Antibody variants against a head decoration protein

Our target is a head decoration protein from Hyphomicrobiales, possibly just one domain of it. The site we are looking at combines strands, loops and short helical stretches, with both nonpolar and charged side chains.

Here is the target: MATTFESPVYPSDWLKHEADSYYSRDTAIIASGSGLLVSGTVLAQVSATGKYVPAAATGSDGSQIATAILLTPVDATASDAPAVIVARHAIVSHAGLTYGSTITDATKRAAAHGQLKAAGILVRQGA

And here is our starting antibody Fv: VH: EVTLKESGPALVKPTQTLTLTCTFSGFDRSLAGVNAGWIRQPPGKALEWLANIYSSGYKEYNPSLKNRLTISKDTSKNQVVLTMTNMDPVDTATYYCARILRRVLAVWGQGTMVTVSS VL: DIQMTQSPSSLSASVGDRVTITCLASEDIYNALAWYQQKPGKAPKLLIYAAAYLESGVPSRFSGSGSGTDYTLTISSLQPEDFATYYCQQYWSRSWTFGGGTKVEIK

In silico complex, binder last:
Amino acid sequence: MATTFESPVYPSDWLKHEADSYYSRDTAIIASGSGLLVSGTVLAQVSATGKYVPAAATGSDGSQIATAILLTPVDATASDAPAVIVARHAIVSHAGLTYGSTITDATKRAAAHGQLKAAGILVRQGA
Amino acid sequence: EVTLKESGPALVKPTQTLTLTCTFSGFDRSLAGVNAGWIRQPPGKALEWLANIYSSGYKEYNPSLKNRLTISKDTSKNQVVLTMTNMDPVDTATYYCARILRRVLAVWGQGTMVTVSS
Amino acid sequence: DIQMTQSPSSLSASVGDRVTITCLASEDIYNALAWYQQKPGKAPKLLIYAAAYLESGVPSRFSGSGSGTDYTLTISSLQPEDFATYYCQQYWSRSWTFGGGTKVEIK
Repeated sequence: MATTFESPVYPSDWLKHEADSYYSRDTAIIASGSGLLVSGTVLAQVSATGKYVPAAATGSDGSQIATAILLTPVDATASDAPAVIVARHAIVSHAGLTYGSTITDATKRAAAHGQLKAAGILVRQGA
Repeated sequence: EVTLKESGPALVKPTQTLTLTCTFSGFDRSLAGVNAGWIRQPPGKALEWLANIYSSGYKEYNPSLKNRLTISKDTSKNQVVLTMTNMDPVDTATYYCARILRRVLAVWGQGTMVTVSS
Repeated sequence: DIQMTQSPSSLSASVGDRVTITCLASEDIYNALAWYQQKPGKAPKLLIYAAAYLESGVPSRFSGSGSGTDYTLTISSLQPEDFATYYCQQYWSRSWTFGGGTKVEIK
């Protein structure tokens, strides 16, 4: 599902608990071509470049493995965009997360949640 | 292609402070956005994690060595620096730096051997 | 600290053999586990992360599996270049720990 233009997503919509912000957050580069991304977008890190893109359901370049969540909204349509991400030691509500276009069903979302858990980001139901 | 190279003294006397640098090459961006770690390996023994530094400035240290270690970045020189105080012969090891991607030690330097002896 | 117990500490095998190395964590690590290969005189090389995902450029004969506290690295058909020492490593806790290593030797 595409993000809406009229309904911004704030960190409080999905970020329920984190260790101190220094411990859980990183600065990051969102790769050019990723489009307009809202807070709460589930991200993956591309192995070759170290840049972040919306997590994909399949792939072989690292984009298929969810590892972070976008904190600051960005426009990475025409160029790389600097961002802040939640990379570890956090608890988030699944209801507030936004997924890339290839993560289209509950099975694919559950796979992404398992991947986030291995990165230290716990996705909880209920909120 | 990003490569890493460790540098520092090959020989250190007991009680001295070791300073190691990890220089990133082939990297066209600031190290401010880079996560990195240090690992050591005594001759013939297993790998031992020492410290990480994250893009946020957050640092993590091996708890058994925490009071002896300091990790930092020097972004003007594209370097990550490890300092270890009060060296002892048991600290003789090959010291590696590594770039952290996807929470793992994805790219390693070649390592530098440090011998601690009188 | 989370202790990682790796077994066996060494093994001898022939080219073509299926090799299995195990790694036990002292508590759940939720698939936050990596496998590294190290050849003599060389730096370690990442093989597998998040328990089961192959790093780019790693041959498909390597696979990882497991969950909870029990994890396994498998080499489906051992090749001459696979004789090395293998390490598991957990990154679940703030204090990262390695297993003791498994040396794979040619028979």

Every structure and every effect on binding comes from a computer model, and none has been measured. Numbering runs sequentially along each chain. Antibody residues carry VH or VL, and residues without that label belong to the target. We compare each variant with the baseline, the best design so far.

We begin in CDR-L1, with N to L at position 31 of VL. Predicted affinity falls. The asparagine only grazes the target's A118, and the model cannot place the leucine variant reliably, so the contacts offer no explanation. We keep the asparagine.

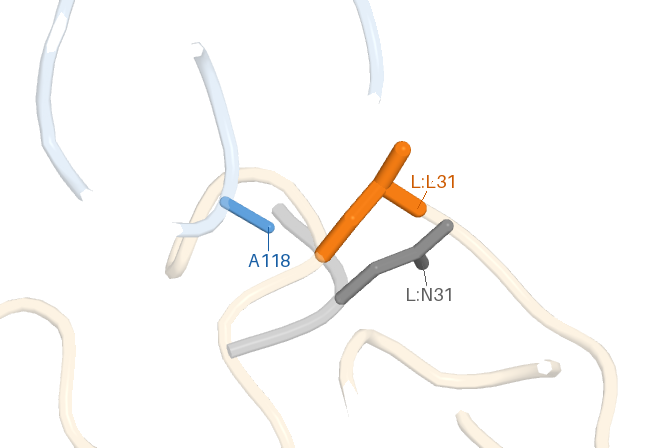
N to L at VL position 31 beside A118, with the old side chain gray, the new one orange and the target's residues blue. These views use one predicted model apiece and draw its polar contacts as dashes; the discussion ignores those that don't recur across predictions.

Next door, we change Y to N at position 30 of VL, which is computed to be favorable. The tyrosine rests against K117, while the asparagine keeps that contact and adds a hydrogen bond. A polar side chain may suit this lysine better than a bulky ring does, although contacts also shift in VH. This variant becomes the baseline.

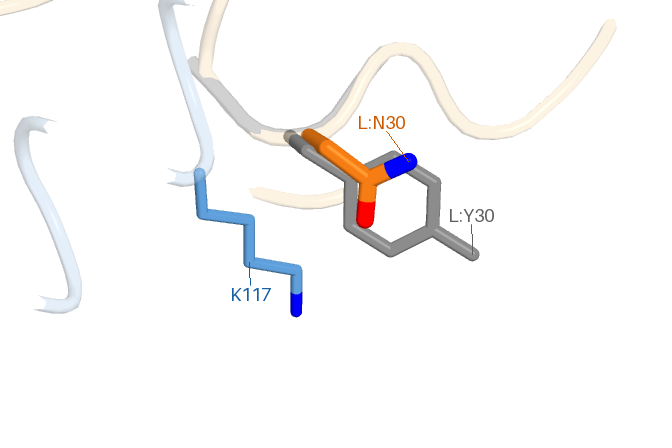
Y to N at VL position 30, with the target's K117.

Now take G to Y at position 33 of VH, in CDR-H1. Predicted binding is stronger. Glycine hardly reaches T27, whereas tyrosine lies across T27, A28, I29 and P82. Nearby, the backbone of VH A32 and the side chain of VH S55 gain hydrogen bonds to T27. The ring probably helps by covering a largely nonpolar strand surface that glycine leaves open. We carry it forward.

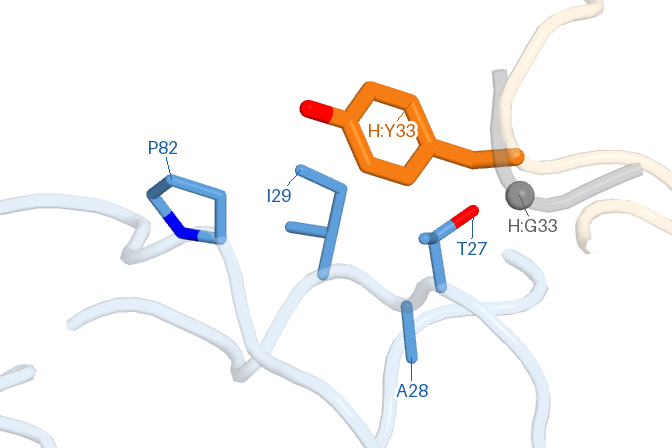
G to Y at VH position 33, with T27, A28, I29 and P82.

In CDR-H2, S to N at position 56 of VH leaves predicted affinity about the same. Both residues hydrogen-bond to the backbone of Y22 and R25. Asparagine also leans on Y22, to no evident benefit, so serine stays.

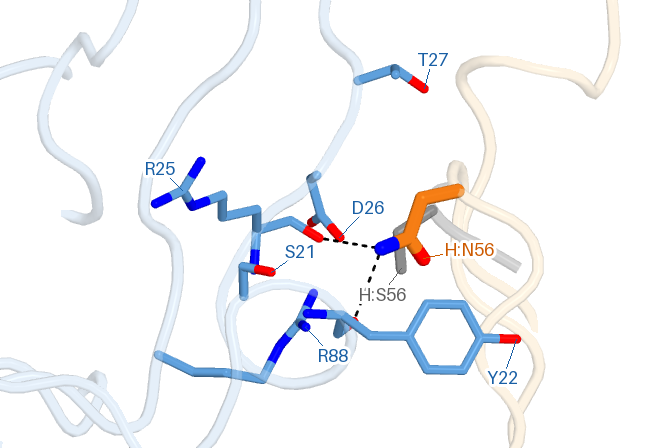
S to N at VH position 56, with target residues including Y22 and R25.

With Y to N at position 91 of VL, in CDR-L3, the antibody is less likely to bind, by the model. The tyrosine just brushes A118, and the asparagine makes no lasting target contact. Meanwhile VH R103 loses its packing against R88 and its hydrogen bond to the backbone of A119. Perhaps the ring supports the neighboring CDR-H3 loop. We retain it.

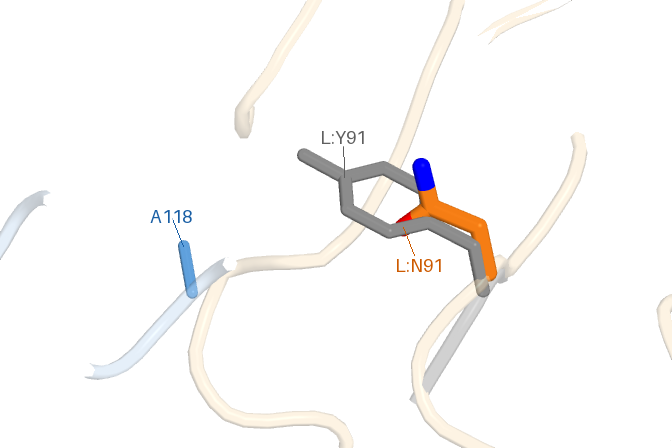
Y to N at VL position 91, with A118.

Back in CDR-H2, S to T at position 55 of VH is computed to be roughly neutral. Serine hydrogen-bonds to D26 and to both the side chain and backbone of T27. Threonine keeps the bonds to D26 and the T27 backbone, and its packing shifts from T27 to D26. There seems to be room for an extra methyl group, but the baseline is unchanged.

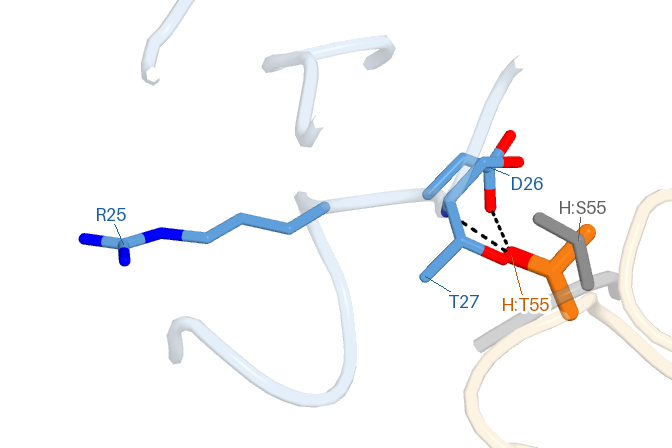
S to T at VH position 55, with R25, D26 and T27.

What about S to H at position 55 of VH? Predicted binding is far weaker. The model finds no trustworthy arrangement for this complex, so we cannot describe the histidine's contacts. A reasonable guess is that its ring is too large for a spot where a small hydroxyl group sits close against D26 and T27. Serine remains.

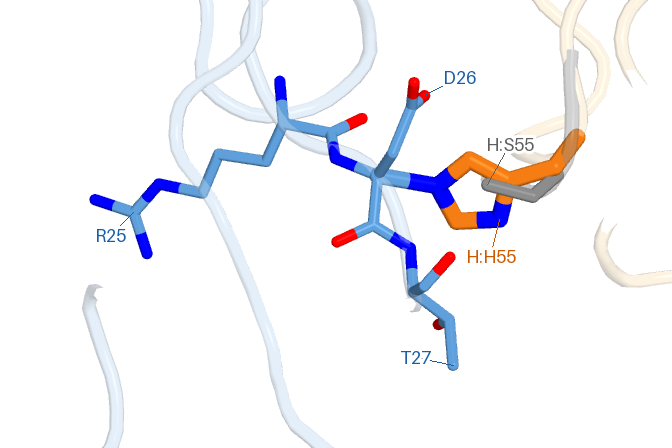
S to H at VH position 55, with R25, D26 and T27.

Returning to CDR-H1, we change Y to F at position 33 of VH, and predicted affinity barely moves. Phenylalanine covers the same patch of T27, A28, I29 and P82. That suggests the ring does the work and the hydroxyl is dispensable. The baseline keeps tyrosine.

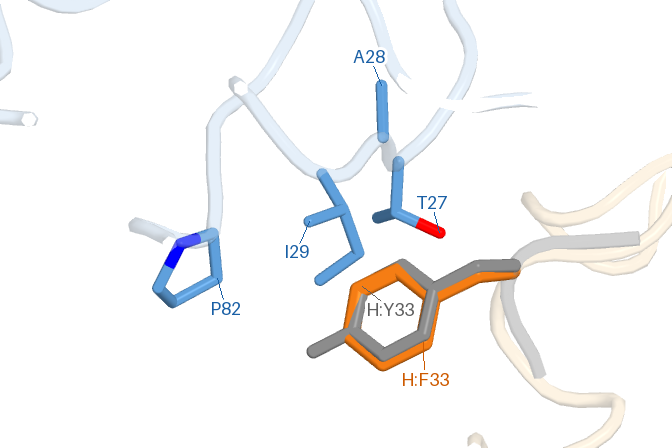
Y to F at VH position 33, with T27, A28, I29 and P82.

In the framework, we change Y to R at position 49 of VL. Predicted affinity falls sharply. Tyrosine sits against I65, which arginine scarcely reaches, and across the interface VH S55 loses its bonds to the side chains of D26 and T27. A flexible, charged residue is probably a poor substitute for a flat ring against isoleucine. We stay with tyrosine.

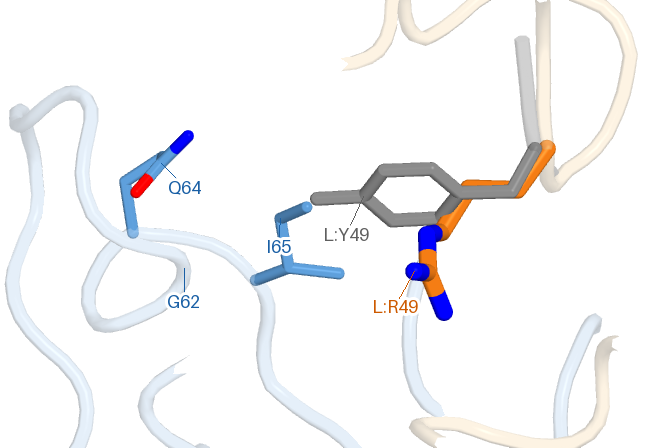
Y to R at VL position 49, with G62, Q64 and I65.

Changing Y to F at position 58 of VH, in CDR-H2, makes little difference to predicted binding. Either ring nestles against Y22 and Y23. The backbone hydrogen bonds from this position and VH G57 to Y22 disappear, while contacts form elsewhere. Aromatic packing appears to be enough here, and the baseline stands.

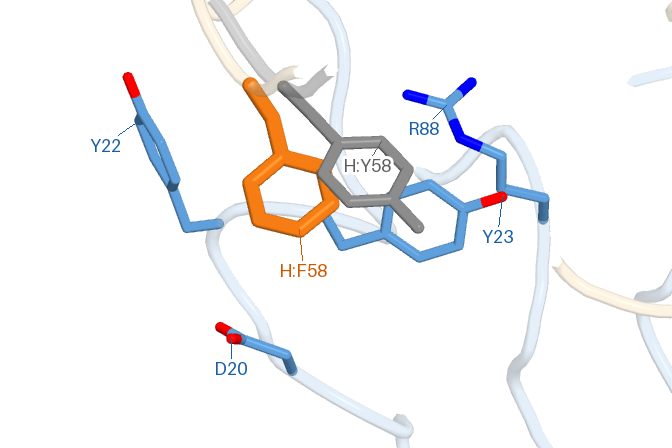
Y to F at VH position 58, with D20, Y22, Y23 and R88.

Moving into CDR-H3, R to Q at position 99 of VH leaves the antibody about as likely to bind, by the model. Arginine only skims T49 and G50, and glutamine has no consistent target contact, so there is apparently little to lose. We do not adopt the change.

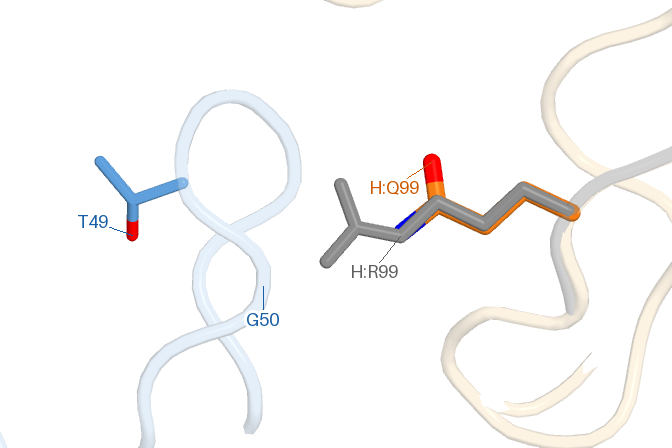
R to Q at VH position 99, with T49 and G50.

We revisit CDR-L1 with N to R at position 30 of VL. Predicted affinity holds about steady. Arginine still lies against K117 but lacks the asparagine's hydrogen bond. So the earlier gain may owe more to replacing the tyrosine ring than to that particular bond. Asparagine stays in the baseline.

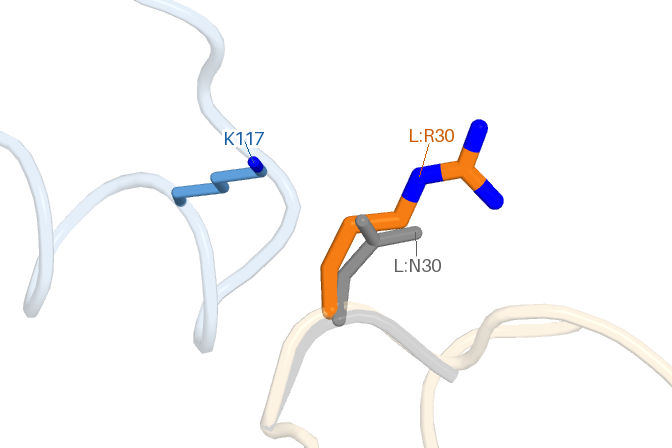
N to R at VL position 30, with K117.

Now consider Y to R at position 33 of VH, which is computed to be strongly unfavorable. Arginine keeps the contact with I29 but gives up T27, A28 and P82, and the neighboring VH A32 and VH S55 lose hydrogen bonds to T27. Taken with glycine and phenylalanine, this suggests that the patch wants a broad aromatic face, which a long, charged chain cannot supply. We keep tyrosine.

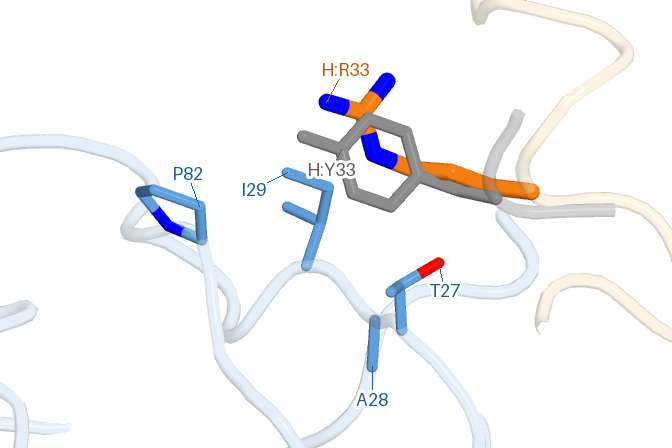
Y to R at VH position 33, with T27, A28, I29 and P82.

In CDR-H3, R to G at position 102 of VH makes predicted binding much weaker. Arginine hydrogen-bonds to S47 and lies along S47 and T67. With glycine, only the bond from its backbone to Q45 survives, and hydrogen bonds to D26, T27 and A119 are lost elsewhere. Removing the side chain probably costs its direct contacts and may also loosen the loop. Arginine is retained.

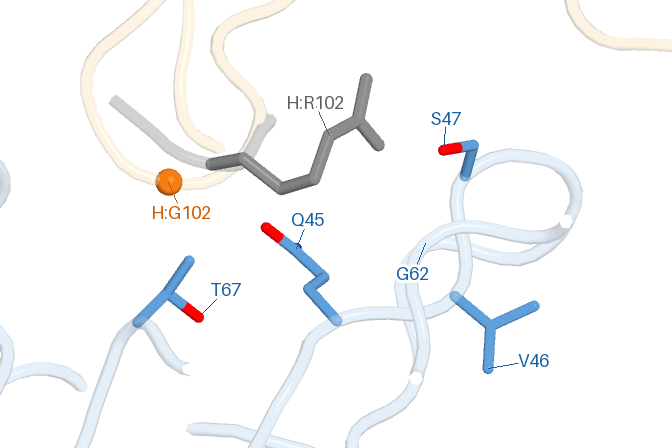
R to G at VH position 102, with target residues including Q45, S47 and T67.

One step along, we change R to N at position 103 of VH, and predicted affinity rises. Arginine presses against R88 and A119 and bonds to the A119 backbone. Asparagine instead hydrogen-bonds to R88 and the backbone of A87. A short, neutral amide is plausibly a better partner for the positive R88 than another arginine. Elsewhere, VL gains bonds to S60 and H89 while CDR-H2 loses some to Y22 and R25, so the effect may not be wholly local. This is our new baseline.

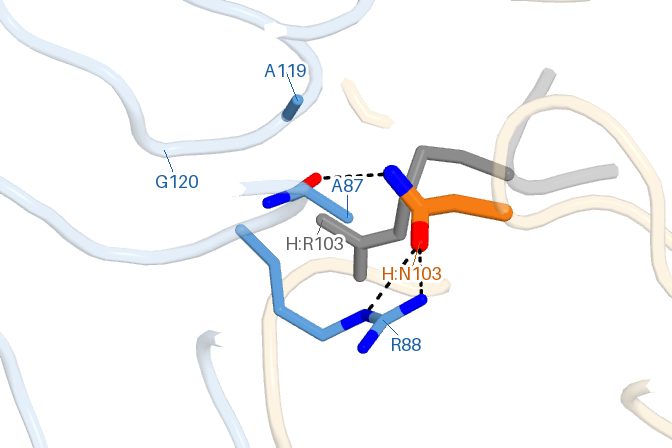
R to N at VH position 103, with A87, R88, A119 and G120.

In CDR-H1, N to S at position 35 of VH has essentially no effect on predicted binding. Asparagine hydrogen-bonds to D26, which the shorter serine hardly reaches. The backbones of VH S55 and VH S56 pick up bonds to D26, which may compensate. We leave asparagine in place.

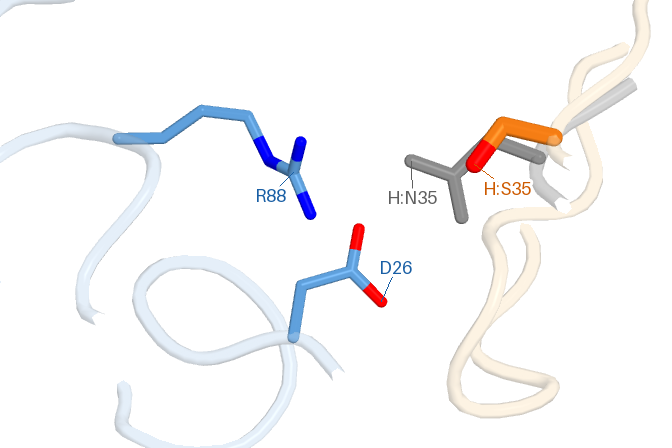
N to S at VH position 35, with D26 and R88.

In the same loop, R to K at position 29 of VH is computed to be about neutral. Both residues form a salt bridge with D80. Lysine avoids the arginine's close approach to the positive K51 and adds packing against I29 and D80, but these differences bring no clear advantage. The baseline keeps arginine.

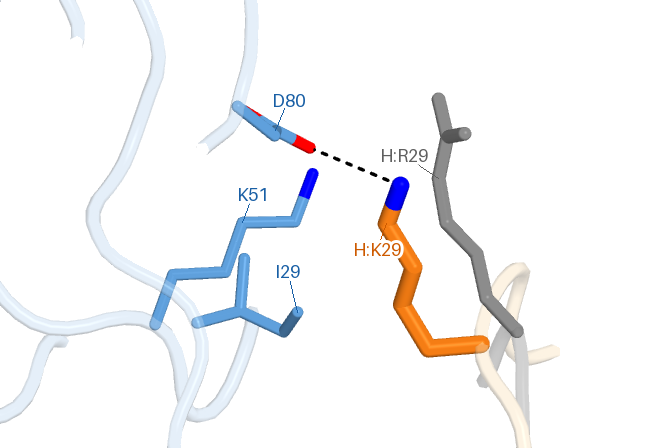
R to K at VH position 29, with the target's I29, K51 and D80.

The best design overall therefore carries three changes: Y to N at position 30 of VL, G to Y at position 33 of VH, and R to N at position 103 of VH. Its predicted binding is far stronger than that of the starting antibody, and the model is confident about its interface.

Here is its sequence: VH: EVTLKESGPALVKPTQTLTLTCTFSGFDRSLAYVNAGWIRQPPGKALEWLANIYSSGYKEYNPSLKNRLTISKDTSKNQVVLTMTNMDPVDTATYYCARILRNVLAVWGQGTMVTVSS VL: DIQMTQSPSSLSASVGDRVTITCLASEDINNALAWYQQKPGKAPKLLIYAAAYLESGVPSRFSGSGSGTDYTLTISSLQPEDFATYYCQQYWSRSWTFGGGTKVEIK

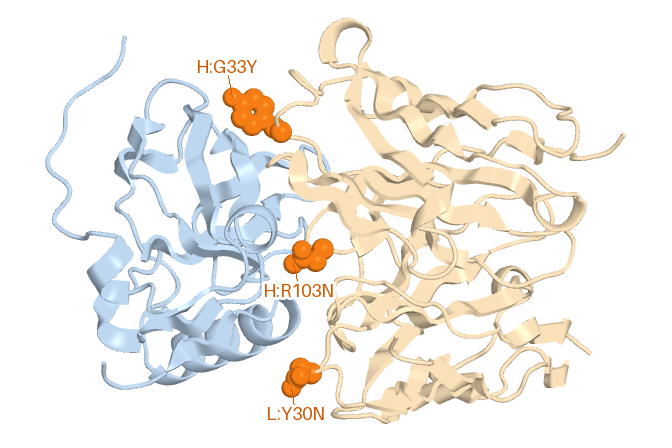
The whole final complex, with the target pale blue, the antibody pale orange and the side chains that differ from the start as orange spheres.

So what does this target want from a binder? The predictions favor an aromatic ring, tyrosine or phenylalanine, at VH position 33 over T27, A28, I29 and P82, and accept either ring at VH position 58 against Y22 and Y23. They favor tyrosine at VL position 49 against I65, arginine at VH position 102 reaching S47 and T67, and a neutral asparagine at VH position 103 beside R88. VH position 55 does best with a small hydroxyl side chain next to D26 and T27, and VL position 30 with asparagine or arginine rather than tyrosine against K117. The conservative changes tried at VH positions 29, 35, 56 and 99 matter little.

The predictions argue against putting arginine in place of the rings at VH position 33 or VL position 49, placing a bulky histidine at VH position 55, or stripping the side chain from VH position 102. They also favor keeping VL N31 and VL Y91, a reminder that a residue with little target contact is not always free to change.